# Reading a nanobody interface with a DUF2922 protein

The target was a small protein containing DUF2922, a domain of unknown function. The site lay mostly on its beta strands and extended into nearby loops.

Target sequence: MASEKFIVLQFKKNRGQIVPGEMRQASNAVSAEKIAAAMAPRVIGVAAYSVMVDEETGDMASPRLISQHGETTDIAA

Starting nanobody (VHH): QLQLVESGGGLVQAGGSMRLSCAASRNIFLSALGWHRQAPGKQRELVAKIILDDPSYADSVKGRFTISRDNTKNTVYLQMNSLKVEDTAVYYCAARVSFVNRTYWGQGTQVTVSS

Predicted structure:
């Protein structure tokens, strides 16, 4: 059984490359979007996503971009 | 293609601390990550796992061990405190790659706790 989770991912520059950094969970898509927008002026990049997570196995699927600010990379590649 | 390499194991006295590291050869952000251990003659057992930012632990290590991750270094850690002789085992890093439905394992690192 999988549940929808909402995350906000900060991006950082590490040795000239944009890489994922800190992550936090949000309660819903609107909250994730608001958190990402609030962070955007203070970070190189930030994006909000939803993902489906099987809480027993830890399998993650179906990432969906909710919003994106600044410099980011594709996490589902 | 995903390679996991554990380090940080060795000999430590009971009551001591040790930090294990697991370096991944590629991005593990969306992977479910874990540490397992296997003592001689016993089955491999889950010690700790982390899914997104939510850690969980086997009862035998709760309050003593902490799992964490650093996505910028593609590394997962196991901080082990208040070590006991019964913690002696080979410790394995594992990653469950969600979009591939495959578990990848490291080669293991020996932790030996002496009395």
């Amino acid at each position: 059984m999988a549940s929808e989770k909402f995350i906000v991912l900060q991006f950082k520059k590490n040795r000239g490359q944009i890489v994922p950094g800190e992550m936090r969970q949000a309660s819903n898509a609107v909250s994730a979007e608001k958190i990402a927008a609030a962070m955007a002026p203070r970070v190189i990049g930030v994006a909000a996503y939803s993902v489906m997570v099987d809480e027993e196995t830890g399998d993650m699927a179906s990432p969906r971009l909710i919003s994106q600010h600044g410099e980011t990379t594709d996490i589902a590649a | 293609q995903l390679q996991l390499v554990e380090s940080g194991g060795g000999l430590v006295q009971a009551g001591g601390s040790m930090r294990l590291s697991c370096a991944a050869s590629r991005n593990i952000f969306l992977s479910a990550l874990g540490w397992h251990r296997q003592a001689p003659g016993k089955q491999r057992e889950l010690v700790a796992k982390i899914i997104l930012d939510d850690p969980s632990y086997a009862d035998s290590v709760k309050g003593r061990f902490t799992i964490s991750r650093d996505n910028t270094k593609n590394t997962v850690y196991l901080q082990m405190n208040s070590l006991k002789v019964e913690d002696t085992a080979v410790y394995y890093c594992a990653a469950r790659v969600s979009f591939v439905n495959r578990t990848y394992w490291g080669q293991g690192t020996q932790v030996t706790v002496s009395s």

All structures were computer models, and their scores supplied predicted rather than measured binding effects. Each step made one or more swaps in the baseline, the best binder so far. Numbering ran sequentially along each chain, not by an antibody scheme.

## CDR1 and CDR3 around the target's M60 and I75

Step 1 paired L30->Y with S98->V. The binder's L30 had rested against target I75, while S98 had hydrogen-bonded to the backbone of target M60. The variant ranked lower. It had no reliable pose, so contacts could not explain the loss.

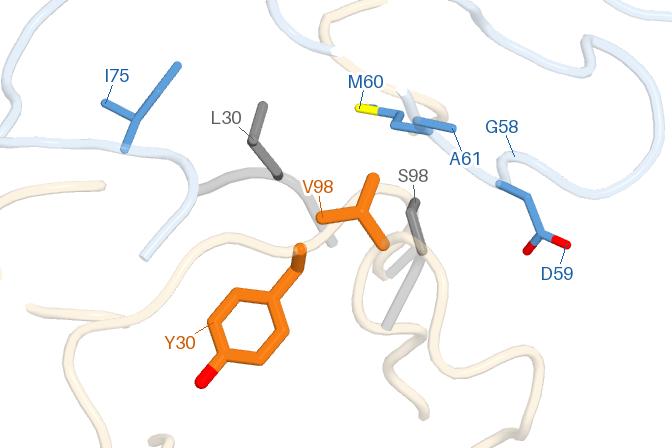
L30->Y and S98->V overlaid on the earlier pose near target M60 and I75, with old side chains gray, new ones orange and target residues blue. Each close-up shows one of several predicted models, with close polar atoms joined by dashes; the text follows the consensus of the predictions, so the two can differ.

Step 2 combined R26->W, at a position without steady target contact, with S98->L, again replacing the serine bonded to target M60. Predicted binding was reduced. W26 stayed unengaged, and L98 lay against target M60, A61 and P63, while the binder's F99 lost A61. The added packing may not have repaid the lost interactions.

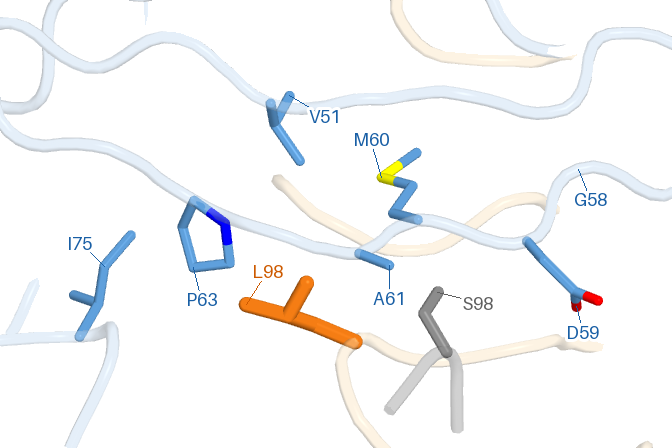
S98->L beside target M60, A61 and P63.

In step 3, F29->T accompanied L52->Y in CDR2. F29 had touched target I7, L9, M23 and I75, and L52 had sat among K5, I7, M23, Q25 and M60. This design ranked far lower and could not be placed with confidence. Shrinking one hydrophobic anchor while enlarging another plausibly spoiled the fit.

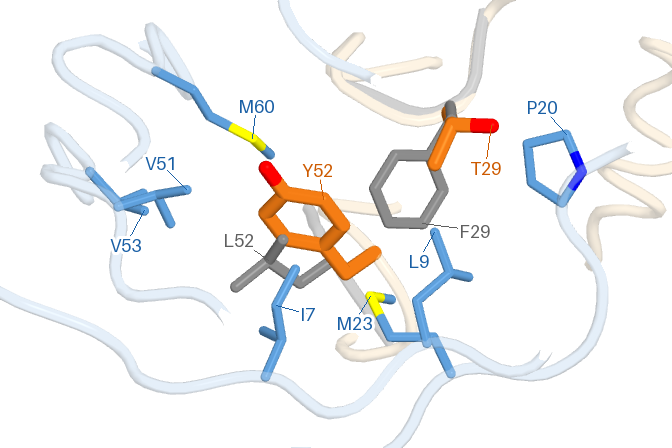
F29->T and L52->Y overlaid on the earlier pose near target I7, L9, M23 and M60.

## Polar contacts at the target's Q25 and D59

Step 4, D54->Y, replaced a binder aspartate that had hydrogen-bonded to target Q25. The result was inferior by the score. Tyrosine only grazed Q25, and the binder's L52 lost its packing on target I7 and Q25, suggesting that a short polar group suited this spot better.

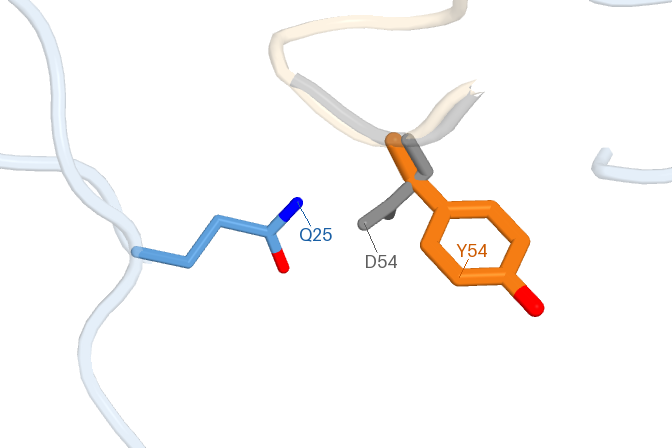
D54->Y next to target Q25.

Step 5 made R96->H, where arginine had formed a salt bridge with target D59. It ranked lower. Histidine still hydrogen-bonded to D59, but the binder's F99 came away from target A61 and P63. Being shorter and usually neutral, histidine was probably a poorer partner for the carboxylate.

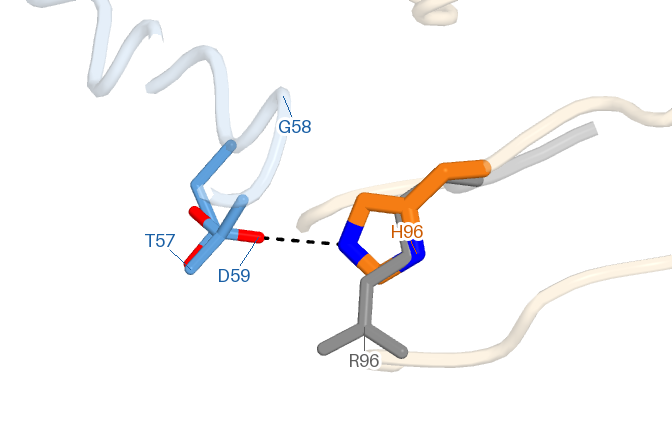
R96->H near target T57, G58 and D59.

## Across the strand face

Step 6 brought together F29->L and S98->H. The phenylalanine had covered target I7, L9, M23 and I75, and the serine had bonded to the M60 backbone. Predicted binding improved, and both swaps entered the baseline. L29 met target L9, P20 and I75, H98 leaned on M60 and P63, and the binder's framework T72 gained a hydrogen bond to the target's P20 backbone. The smaller leucine may have let the binder settle differently, though neither swap was tested alone.

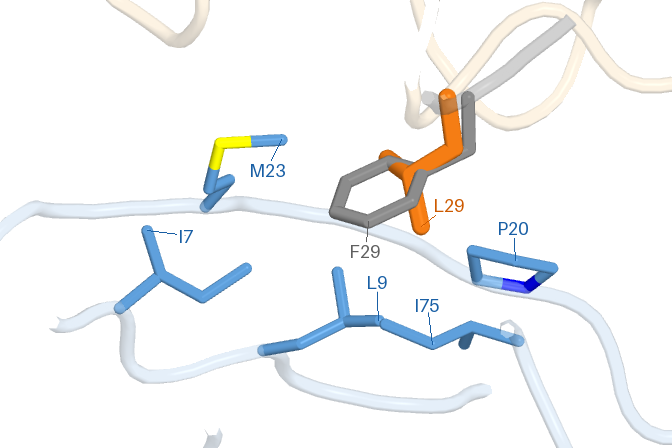
F29->L among target I7, L9, P20, M23 and I75.

Step 7 applied A32->K and I51->L to two residues that had both touched target G58. The pair ranked below the baseline. K32 kept G58 and bonded to the target's T57 backbone, while L51 shifted to V53 and M60. These contacts did not explain the drop.

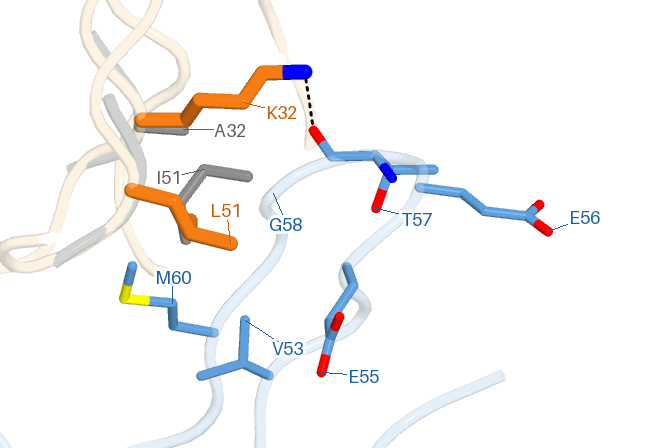
A32->K and I51->L near target V53, T57, G58 and M60.

Step 8 joined R96->Y to F99->R. R96 had held the salt bridge to target D59, whereas F99 by now only skimmed M60, S62, P63 and A76. Predicted binding was reduced. Y96 lay against D59, and R99 brushed target A77. Loss of the charge pair was the likely cost, in line with step 5.

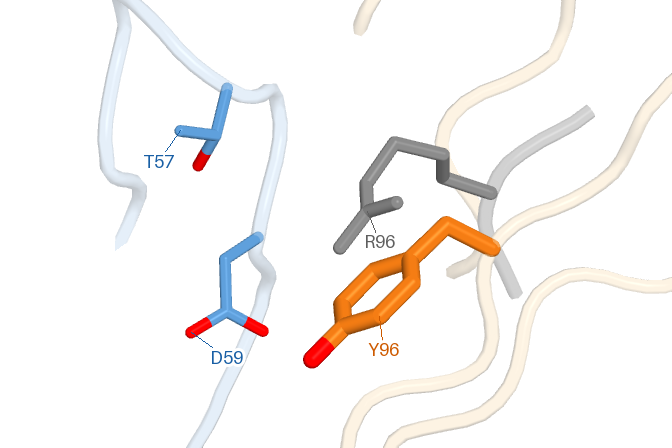
R96->Y beside target T57 and D59.

Step 9 comprised N27->F, D53->S and H98->Y. N27 had grazed target P20, D53 had hydrogen-bonded to both the side chain and backbone of Q25, and H98 had rested on M60 and P63. The variant was far inferior by the score. F27 reached target V19 and Y98 added I75, but S53 scarcely met the target, and the binder's D54 and N71 lost their bonds to Q25 and G21. The missing hydrogen bonds may have outweighed the aromatic packing.

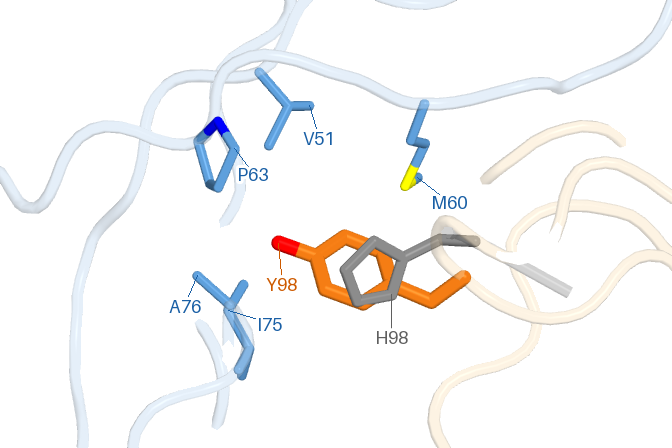
H98->Y near target M60, P63 and I75, with the old binder overlaid on the new pose.

## The binder's leucines beside target M60

Step 10 tested L30->Y alone. In this baseline, the leucine had nestled against target M60, P63 and I75. Predicted binding was greatly reduced, and no dependable pose emerged. The longer, polar-tipped ring was probably hard to accommodate without disturbing its surroundings.

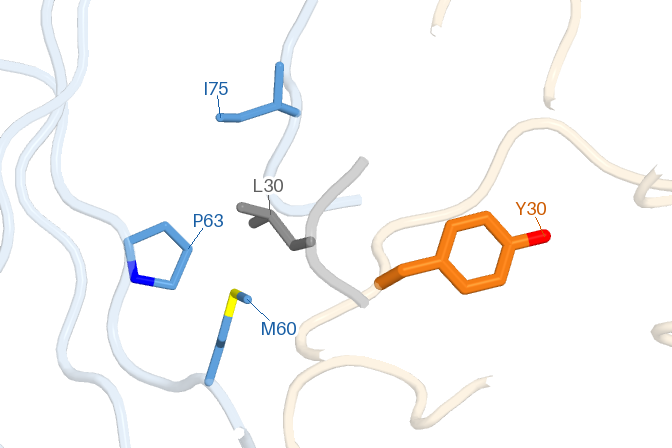
L30->Y overlaid on the earlier pose near target M60, P63 and I75.

Step 11 coupled S31->N with L52->Y. S31 had made only glancing contact with target M60, while L52 had packed among K5, I7, M23, Q25 and M60. The design ranked far lower, with its placement uncertain. As in step 3, tyrosine may have crowded position 52, although it had a companion swap both times.

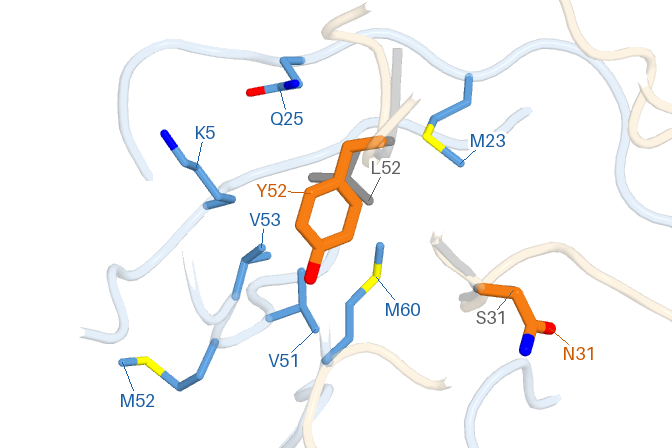
S31->N and L52->Y overlaid on the earlier pose near target K5, M23, Q25 and M60.

Step 12 introduced L30->I and K49->E. L30 had contacted target M60, P63 and I75, and K49 had just reached E56. Predicted binding was sharply reduced. The binder adopted a different pose in which neither new residue held a steady contact. Isoleucine's branching near the backbone, or repulsion between glutamate and the target's acidic loop, could have been responsible.

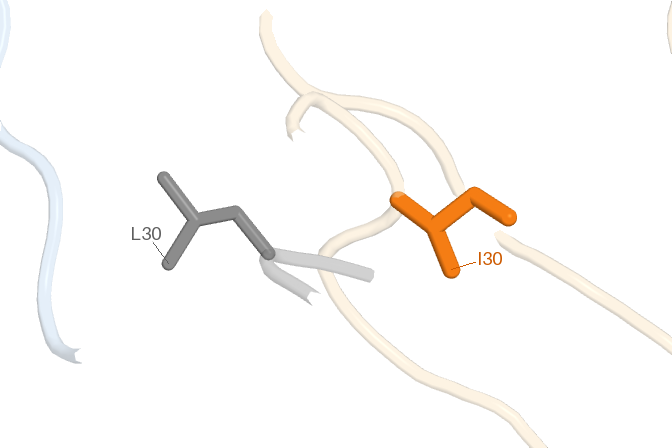
L30->I with the old binder overlaid on the new pose and no target residue near enough to draw.

## CDR2 along the target's M23 to Q25

Step 13 made K49->R, D53->P and F99->R. K49 had lightly touched target E56, D53 had hydrogen-bonded to Q25, and F99 had skimmed the area around M60 and A76. The trio ranked higher and became the baseline. R49 bonded to the backbone of target E55 and E56, P53 lay along M23, R24 and Q25, and the binder's T72 gained a bond to target K12. R99 remained marginal, so the CDR2 swaps seemed the likelier contributors, though none was isolated.

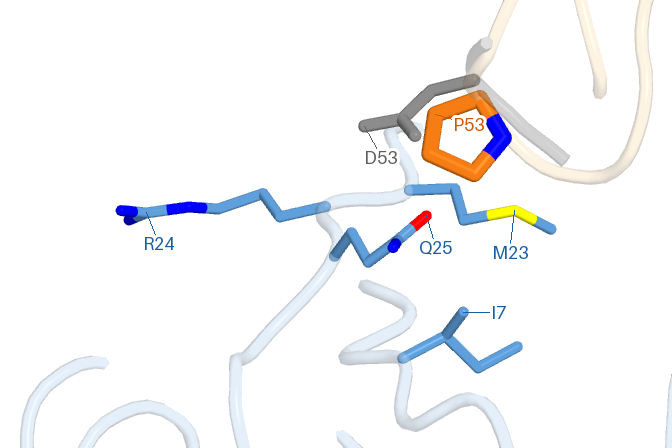
D53->P beside target M23, R24 and Q25.

Step 14, P53->T, replaced the proline lying on target M23, R24 and Q25. It proved superior by the score and was carried forward. Threonine kept that packing and added a hydrogen bond to Q25, while the binder's I51, L52 and H98 gained contact with target M60, Q25 and D59, respectively. A compact side chain offering both a methyl and a hydroxyl apparently suited this partly polar strand.

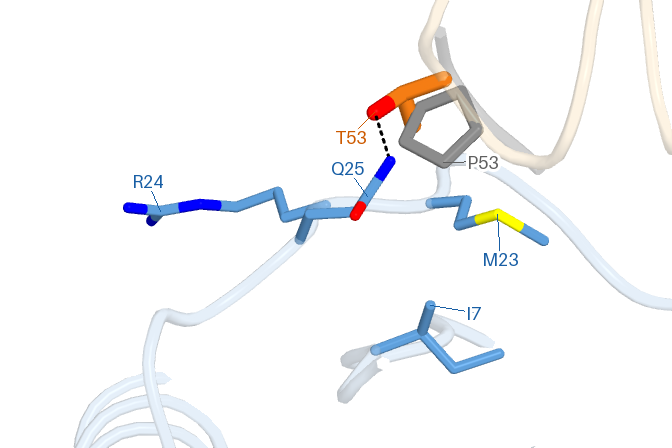
P53->T against target M23, R24 and Q25.

Step 15 tried T53->Q, exchanging the threonine that had packed along that strand and bonded to target Q25. The variant ranked far lower. Q53 formed hydrogen bonds with target M23 and Q25, but the binder's I51 lost M60, and H98 lost its packing on D59 and A61. The longer side chain may have nudged other parts of the binder out of place.

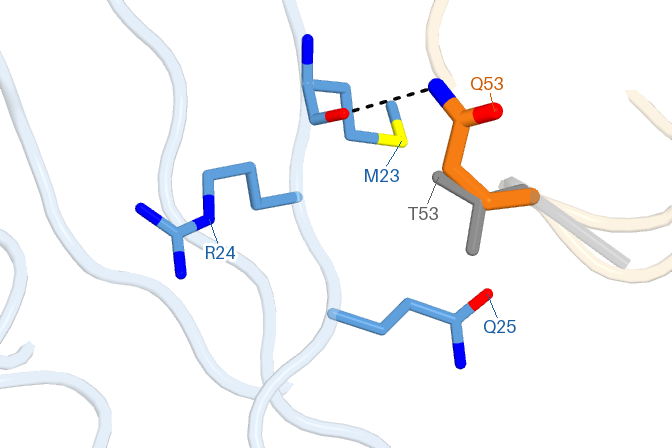
T53->Q alongside target M23, R24 and Q25.

## Around the target's acidic loop

Step 16 combined L30->Y, R96->K and R99->K. L30 had sat on target M60, P63 and I75, R96 had paired with D59, and R99 had lacked a steady partner. Predicted binding was much reduced. Y30 made broad contact, including a bond to the target's A61 backbone, K96 kept the salt bridge, and K99 grazed A76. However, the packing that I51, L52 and H98 had gained in step 14 disappeared. Given step 10, tyrosine was the main suspect, perhaps fitting only at its neighbors' expense.

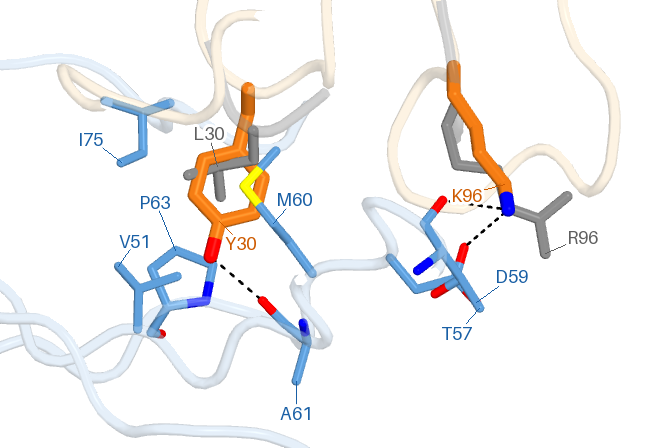
L30->Y and R96->K near target T57, D59, M60, A61 and I75.

Step 17 made I51->R, where isoleucine had rested on target M60. By the score, it was far inferior. R51 touched target G58 and bonded to the E55 backbone, while the binder's R49 lost its own bond there. The swap seemingly gave up hydrophobic packing to set two arginines competing for one partner.

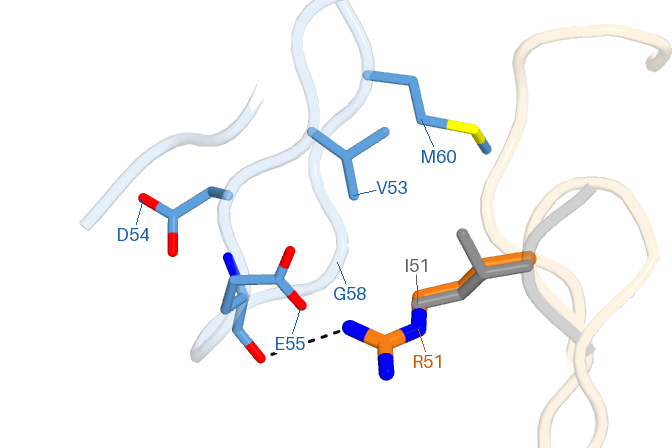
I51->R near target E55, G58 and M60.

## The whole interface

The best design came from step 14 and ranked far higher than the start. Its net swaps were F29->L, K49->R, D53->T, S98->H and F99->R.

Final nanobody: QLQLVESGGGLVQAGGSMRLSCAASRNILLSALGWHRQAPGKQRELVARIILTDPSYADSVKGRFTISRDNTKNTVYLQMNSLKVEDTAVYYCAARVHRVNRTYWGQGTQVTVSS

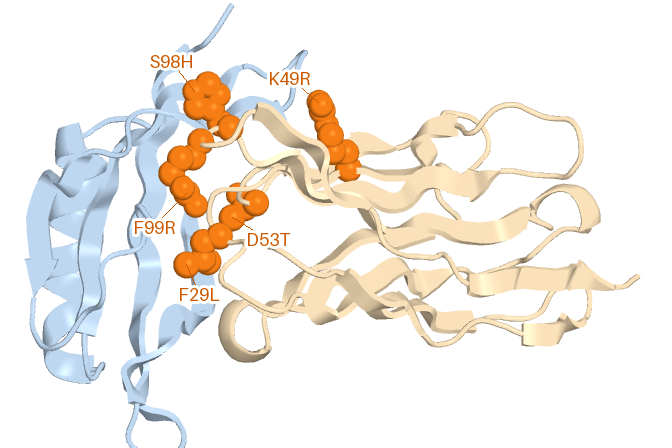
The final complex, with the target pale blue, the binder pale orange and side chains differing from the start as orange spheres.

The predictions favored an aliphatic center on the binder: L29 against target L9, P20 and I75, with L30, I51 and L52 gathered around target M60. Histidine at 98 bordered this patch, though its benefit was seen only together with L29.

Around that center, they favored compact polar residues, T53 and D54, facing target Q25, and arginines at 49 and 96 for the target's E55 backbone and D59 carboxylate. The binder's framework N71 and T72 added hydrogen bonds to target G21, K12 and P20, while position 99 made little contact.

The clearest things to avoid in the binder, each tested alone, were tyrosine at 30 or 54, arginine at 51, glutamine at 53 and histidine at 96. Tyrosine at 52 or 96 also fared poorly, but only appeared in combinations. Larger side chains often found new contacts of their own while established ones slipped away, and predicted binding usually fell when they did.